The target was an SRPBCC family protein from Chloroflexota. Its site was a largely hydrophobic helical surface, bordered by charged residues and joined by a neighboring loop and strand.

Target sequence: MARIESSIIVSKSIEDVFAFLSKRESHLRFIPRMVSLTQTSQGDFAQVGGTSEGMLNYFGIKIPVGYEITENELNQKLSMNGKMPYVNFKDGYVLNKKDNGTEITFWLDLSPFGYTKIFSPLAGLIGKVHAWETLRNLKREIASLRSQ

Starting nanobody (VHH) sequence: EVQLVESGGGLVQPGGSLRLSCAASGVTFSSVFTGWFRQAPGKGREFVATHFVVNNEERTNYADSVKGRFTISRDNAGNSVYLQMNSLRAEDTAVYYCLFLYLNEGGDNPLSGYWGQGTQVTVSS

Predicted starting complex, target first:
């Protein structure tokens, strides 16, 4: 499947944006349809090799998801692998400083397996909606942060 | 307000047939996904069959347990979906629900989902 990638610009420093992305509670607030997220590893949530388990709720259908942090470059990027029933995925955030704020790029690679060929066109649609909702939620959440 | 109403459930003997219908009202555009799910007592809601259209590509798909026995179809206007259930077995006993998904342009919720109230299917000798 083609990589899904989209960007927004927010009026906050790259340091503030990255700090927000590095917190477990932030992910629970901005990841679409996430109803729970529990860190299962020791140490910092966003450290490379850190693991978490979450639950998505799509219209009453509960979907378990497992995450592992795969890249953490301070103020530059945060990436993870994910597992759901019959779908593996990778996603992440790339930050770039801009004149009037920070550009956040969200990317998502879906790797369906098993009988997931039944999901290919729908998975693409849901993935695009997920990316749009993620960035919309991020823009809203980051806009509500205060510098003080 | 979008409403989905299922019908066509009932009591039938093993090997029999039923045709379920789900009609959507209160919406002026076609869904991107229509599907049937079922829930047996003490179990979670499980996927049965789907019909969806994405990028002008129409797809149908079935759970392995019903493939070859159940057929999903849709009227030309896209407001109703049907499930023809043949060769019914006791394990098909459940409440059957339809789910419609819609893409919403320009809103806070770009994906909306609606369930019907359910129709009971009982397969018993």
């Amino acid at each position: 499947m083609a990589r899904i990638e989209s960007s927004i610009i927010v009026s906050k420093s790259i340091e503030d944006v990255f700090a927000f992305l590095s917190k477990r509670e932030s992910h629970l607030r901005f990841i679409p349809r996430m109803v729970s997220l529990t860190q299962t590893s020791q140490g910092d949530f966003a450290q490379v090799g850190g693991t978490s388990e979450g639950m998505l709720n799509y219209f009453g259908i509960k979907i378990p998801v497992g995450y592992e942090i795969t890249e953490n470059e301070l103020n530059q990027k945060l990436s993870m692998n994910g597992k759901m029933p019959y779908v593996n995925f990778k996603d992440g955030y790339v930050l770039n400083k801009k004149d009037n704020g920070t550009e956040i790029t969200f990317w998502l690679d879906l790797s369906p397996f098993g009988y997931t060929k039944i999901f290919s066109p729908l998975a693409g649609l849901i993935g695009k909606v997920h990316a749009w909702e993620t960035l919309r939620n991020l823009k809203r959440e980051i806009a509500s942060l205060r510098s003080q | 307000e979008v409403q989905l109403v299922e019908s066509g459930g009932g009591l039938v003997q093993p090997g029999g047939s039923l045709r379920l219908s789900c009609a959507a009202s209160g919406v002026t555009f076609s869904s991107v996904f229509t599907g049937w799910f079922r829930q047996a007592p003490g179990k979670g809601r499980e996927f049965v069959a789907t019909h969806f259209v994405v990028n002008n590509e129409e797809r149908t798909n079935y759970a392995d347990s019903v493939k070859g026995r159940f057929t999903i179809s849709r009227d030309n206007a896209g407001n109703s979906v049907y499930l023809q259930m043949n060769s019914l077995r006791a394990e098909d006993t459940a409440v059957y629900y339809c789910l419609f998904l819609y893409l919403n342009e320009g809103g806070d919720n770009p994906l909306s989902g609606y369930w019907g109230q359910g129709t009971q299917v009982t397969v018993s000798s």

None of these binders was made or tested; all structures and binding effects were computed. Numbering is sequential along each chain and follows no antibody scheme.

In the starting model, the binder's CDR1 and CDR2 covered target Pro121, Leu122 and Leu125. CDR3 reached from target loop residue Phe59 to the helical stretch ending at Arg136, and framework residues met target Ile61 and Ile118. Each variant was built on the best design so far, the incumbent, and its replacements were carried forward only if it ranked higher.

## Variant 1: S112H+G113A

Binder Ser112 and Gly113, in CDR3, both grazed target Phe59. With these replacements, computed binding went down sharply. The variant could not be placed reliably on the target. Added bulk may have disturbed the loop beside target Phe59, though neither replacement was isolated.

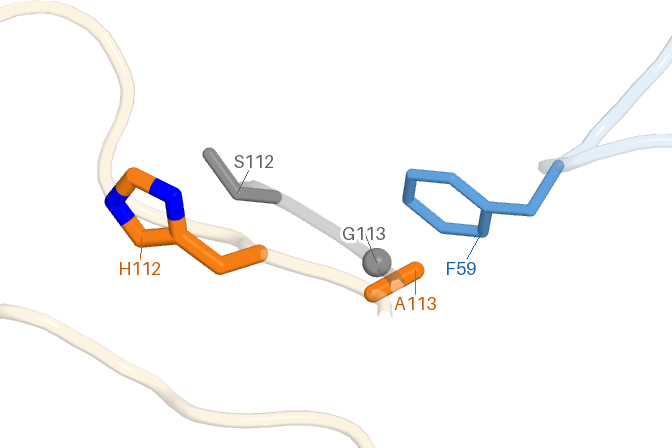
S112H+G113A near target Phe59, with old side chains in gray, new ones in orange and target residues in blue. Throughout, dashed lines are the polar contacts of just the one model drawn; the text goes by what most predictions agree on, which may be fewer bonds.

## Variant 2: R59I+L101G

Binder Arg59 in CDR2 had no stable contact, while Leu101 in CDR3 rested against target Phe59. The variant ranked far lower than the incumbent. No dependable binding mode emerged. Glycine has no side chain, so lost hydrophobic cover over the phenylalanine ring was a plausible cause.

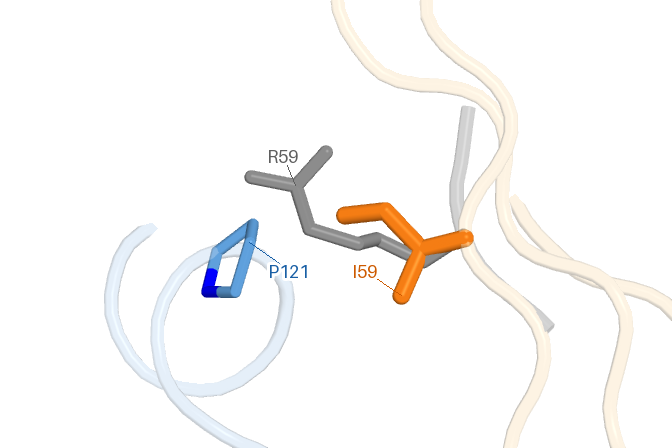
R59I near target Pro121, with the variant superimposed on the incumbent's pose.

## Variant 3: V32W+D108S

In CDR1, Val32 lay against target Leu125, and in CDR3, Asp108 made a backbone hydrogen bond with target Arg136. Predicted binding was weaker after the replacements. Trp32 reached target Leu122 as well as Leu125, and Ser108 kept the bond. However, binder Val54 lost target Leu125 and binder Pro110 lost target Val129, suggesting that the large indole may have displaced existing packing.

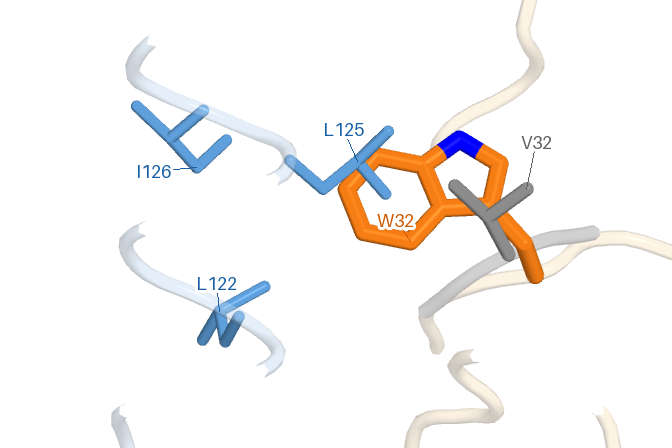
V32W beside target Leu122, Leu125 and Ile126.

## Variant 4: P110S+G113N

Binder Pro110 sat against target Val129, Trp132 and Glu133, while Gly113 lightly touched target Phe59. Predicted affinity decreased greatly. The complex was too uncertain to assign contacts. Proline restricts the backbone and glycine permits unusual turns, so either replacement could have altered the shape of CDR3.

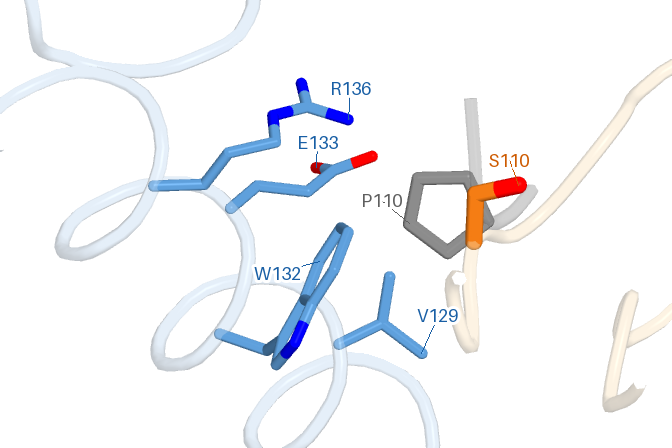
P110S with target Val129, Trp132, Glu133 and Arg136.

## Variant 5: P110Q+L111Q

Glutamine replaced both binder Pro110, which faced the target helix around Trp132, and Leu111, which bridged target Phe59 and Ile126. This pair was expected to hurt binding severely. The model gave no reliable arrangement, probably because flexible, polar amides were poor substitutes for nonpolar side chains on this surface.

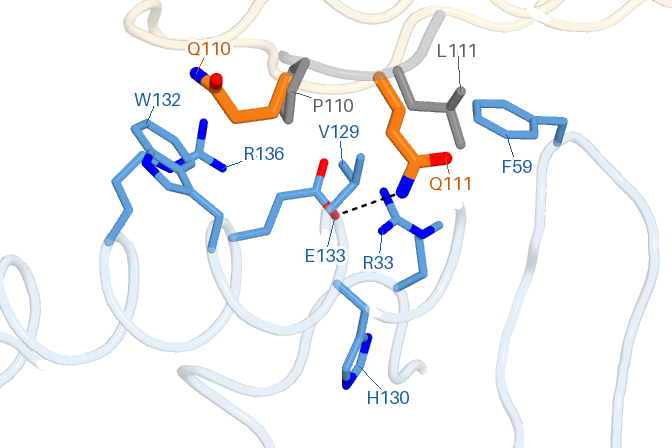
P110Q+L111Q among target residues including Phe59, Val129, Trp132 and Glu133.

## Variant 6: V32P+G107A

Binder Val32 contacted target Leu125, and Gly107 in CDR3 skimmed target Trp132. The variant ranked lower. Ala107 remained marginal, but Pro32 had no persistent contact, and binder Val54 also lost target Leu125. Reduced cover of that leucine may have contributed.

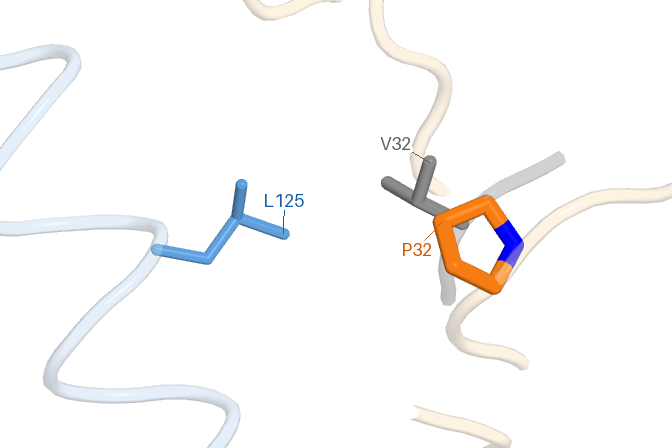
V32P next to target Leu125.

## Variant 7: R59K+L99I

These conservative replacements changed binder Arg59, which had no regular partner, and Leu99, which brushed target Ile61 from the base of CDR3. Computed binding went down. Lys59 just reached target Pro121, and Ile99 grazed target Phe59. Such faint contacts did not explain the result.

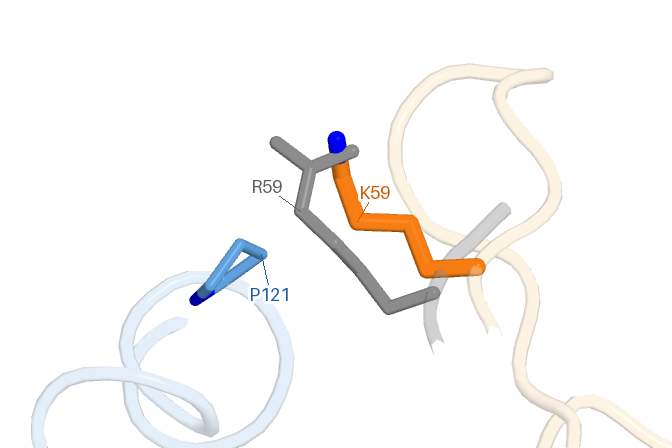
R59K near target Pro121.

## Variant 8: L101R+L111G

Binder Leu101 and Leu111 both lay against target Phe59, with Leu111 also meeting target Ile126. Predicted binding became much weaker. No trustworthy complex was obtained. Introducing a charge beside the aromatic ring while removing a neighboring side chain likely broke up the hydrophobic cluster.

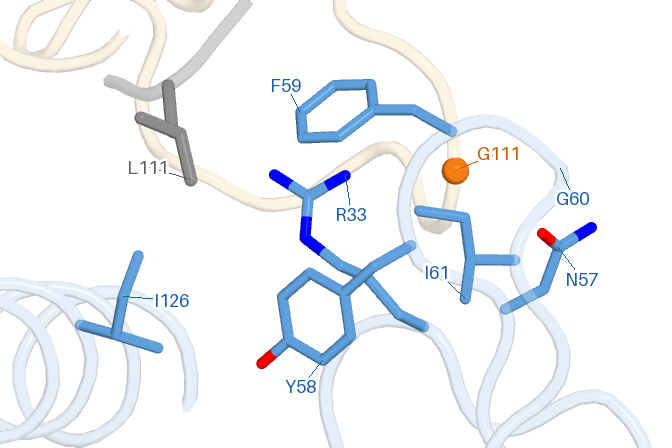
L111G near target Phe59, Ile61 and Ile126, with the variant superimposed on the incumbent's pose.

## Variant 9: D108N+S112T

Binder Asp108 held the backbone hydrogen bond with target Arg136, and Ser112 sat at the edge of target Phe59. The replacements decreased predicted affinity. Asn108 retained the bond and Thr112 the light contact, so the contacts offered no explanation. As with D108S, losing a negative charge near the target arginine may have mattered.

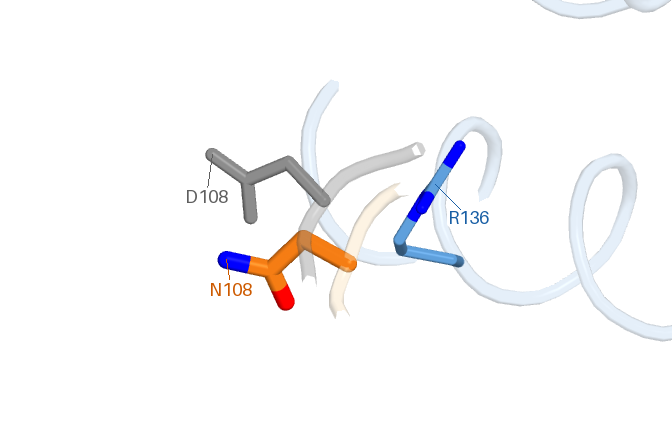
D108N beside target Arg136.

## Variant 10: E57D+G113W

Glu57 in CDR2 made a glancing contact with target Pro121, as binder Gly113 did with target Phe59. The variant ranked far below the incumbent. Its position on the target was unresolved. Alanine, asparagine and tryptophan at binder position 113 had now all accompanied this result, suggesting a need for glycine's small size or backbone freedom, although each came with another replacement.

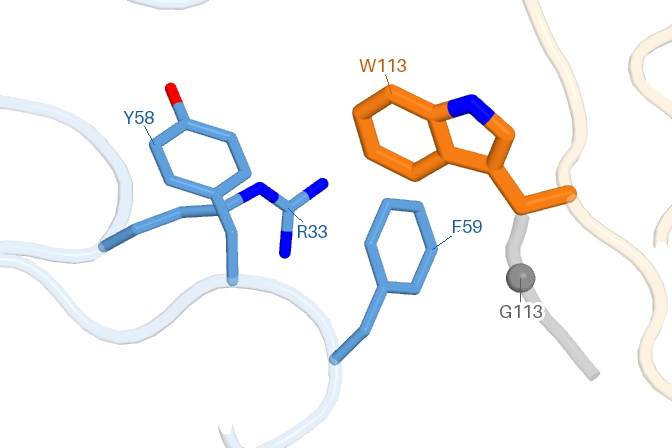
G113W with target Arg33, Tyr58 and Phe59.

## Variant 11: N109Q+P110I

Binder Asn109 only brushed target Arg136, whereas Pro110 fitted against target Val129, Trp132 and Glu133. Together, the replacements were expected to hurt binding. Gln109 gained packing against target Trp132, but Ile110 merely grazed target Glu133 and Arg136, and binder Asp108 lost its backbone hydrogen bond. The loop apparently sat less closely on the helix without its proline.

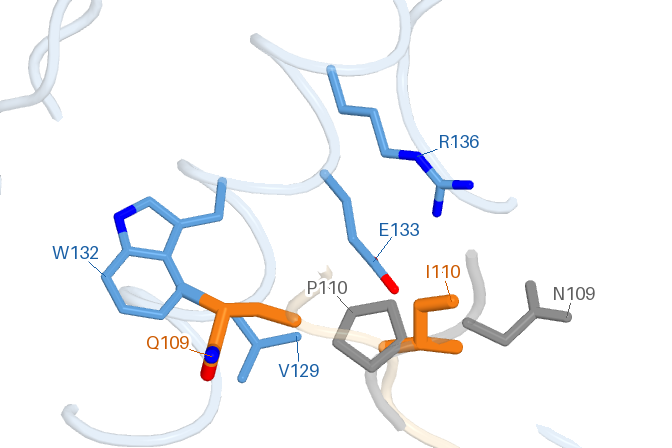
N109Q+P110I facing target Val129, Trp132, Glu133 and Arg136.

## Variant 12: E57K+R59F

In CDR2, Glu57 lay at the fringe of target Pro121, and Arg59 had no consistent contact. Computed binding was essentially unchanged, and the incumbent stayed. The binder's new Phe59 settled against target Pro121, while Lys57 had no lasting contact and binder Val54 lost target Leu125. The gain and losses may have offset each other.

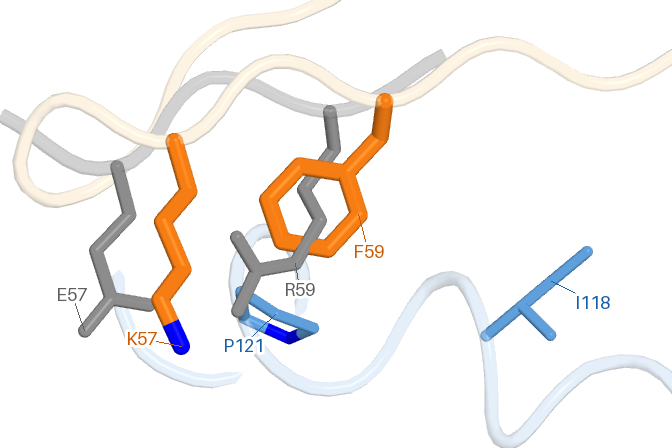
E57K+R59F near target Ile118 and Pro121.

## Variant 13: L99R+P110A

Binder Leu99 lightly touched target Ile61, and Pro110 lay on the helix around target Trp132. A large decrease in predicted affinity followed. The binder had no well-defined placement. A charge at the base of CDR3, the loss of the proline ring, or both could have unsettled the loop.

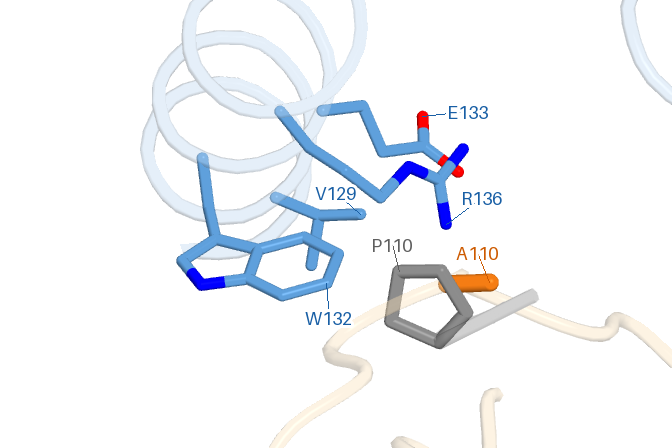
P110A with target Val129, Trp132, Glu133 and Arg136.

## Variant 14: N56G+L103Y

Asn56 in CDR2 had no sustained contact, while Leu103 in CDR3 rested on target Leu125. Predicted binding was stronger, and the variant became the incumbent. Tyr103 kept target Leu125 and extended to Val129, whereas Gly56 remained unengaged. Elsewhere, binder Asn61 gained target Tyr115 and binder Pro110 lost target Glu133. The aromatic ring plausibly covered more of the hydrophobic helix, but an effect of glycine on CDR2 could not be excluded.

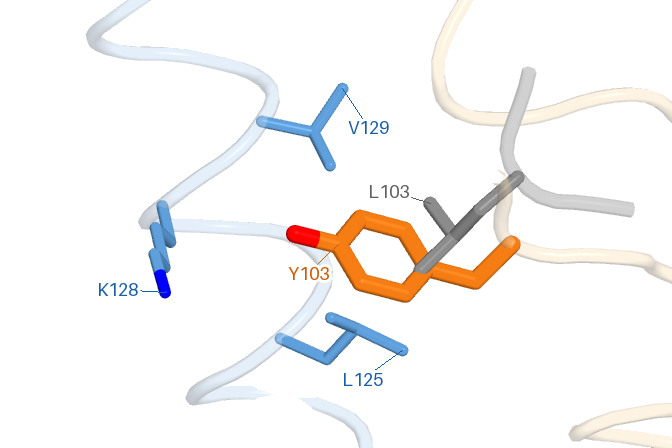
L103Y beside target Leu125, Lys128 and Val129.

## Variant 15: F29L+S31A

In the incumbent, now carrying N56G+L103Y, neither Phe29 nor Ser31 of CDR1 consistently touched the target. The variant ranked higher, and both replacements were kept. Leu29 and Ala31 likewise made no stable contact, and binder Asn61 lost target Tyr115. The contacts did not account for the improvement; an indirect effect on CDR1 shape was possible.

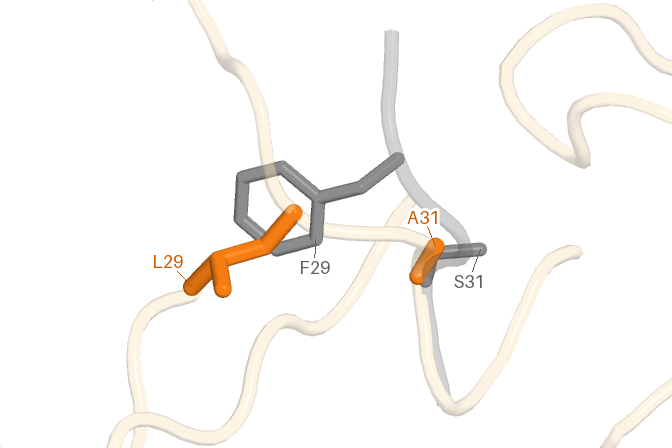
F29L+S31A, with no target residue close enough to be drawn.

## Variant 16: G107I+S112W

Binder Gly107 and Ser112 made glancing contacts with target Trp132 and Phe59, respectively. Relative to the new incumbent, computed binding went down. Ile107 and Trp112 still only skimmed the same partners, although binder Leu111 gained a backbone hydrogen bond with target Arg33. The larger side chains may have strained the loop without adding useful packing.

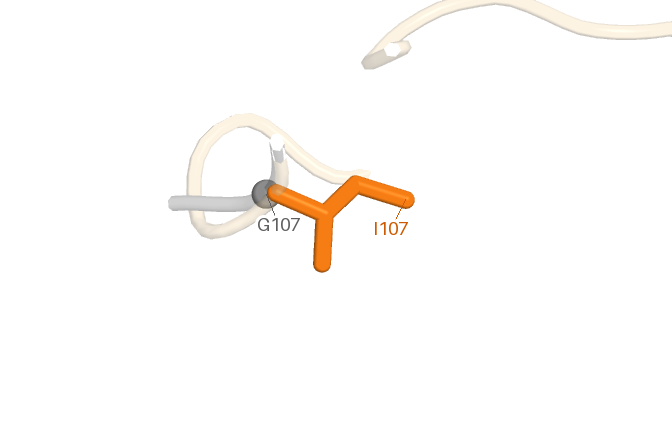
G107I, with no target residue near enough to be shown.

## The final design

The best design was variant 15, which carried F29L+S31A+N56G+L103Y. It ranked far higher than the starting design, and its interface was predicted with moderate confidence.

Final sequence: EVQLVESGGGLVQPGGSLRLSCAASGVTLSAVFTGWFRQAPGKGREFVATHFVVNGEERTNYADSVKGRFTISRDNAGNSVYLQMNSLRAEDTAVYYCLFLYYNEGGDNPLSGYWGQGTQVTVSS

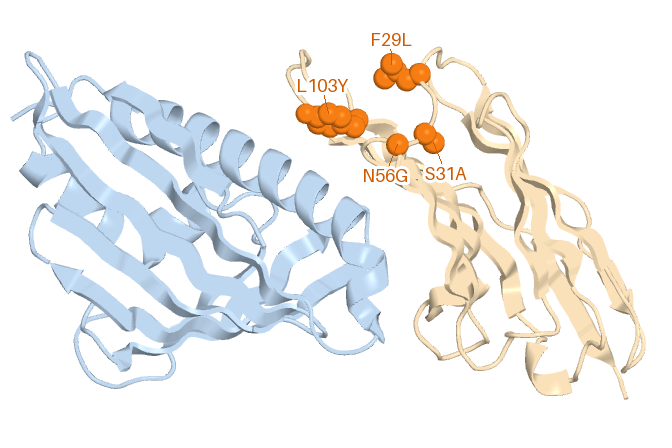
The final complex, with the target in pale blue, the binder in pale orange and side chains that differ from the start as orange spheres.

## What the predictions favored

The predictions favored broad nonpolar cover of the target's helical surface. In the final model, binder Val32, Val54 and Tyr103 surrounded target Leu125, while binder Phe33, Phe52 and Val54 covered target Leu122. Binder Thr50, Phe52 and Asn61 met target Phe119, and binder Glu57 and Arg59 joined the packing around target Pro121. Valine was preferred at binder position 32. Tyrosine at 103, spanning target Leu125 and Val129, was favored together with glycine at 56, as were the smaller Leu29 and Ala31 outside the binder's contact surface.

At the target's loop and strand, the favored binder held Leu101 and Leu111 against target Phe59, with framework Phe37 and Trp115 against target Ile61. Binder Trp115 also hydrogen bonded to the backbone of target Phe59, though these framework positions were never varied. Within CDR3, the predictions favored proline at 110 against target Val129 and Trp132, aspartate at 108 near target Arg136, and glycine at 113.

Because all replacements came in pairs, these single-position preferences remained inferences. Predicted binding was weakest when variants put charged, polar or glycine residues in place of binder Leu99, Leu101 or Leu111, gave position 113 a side chain, or exchanged Pro110 for a small or polar residue. Added bulk at binder positions 32, 107 and 112 was also disfavored, even in variants that gained a contact.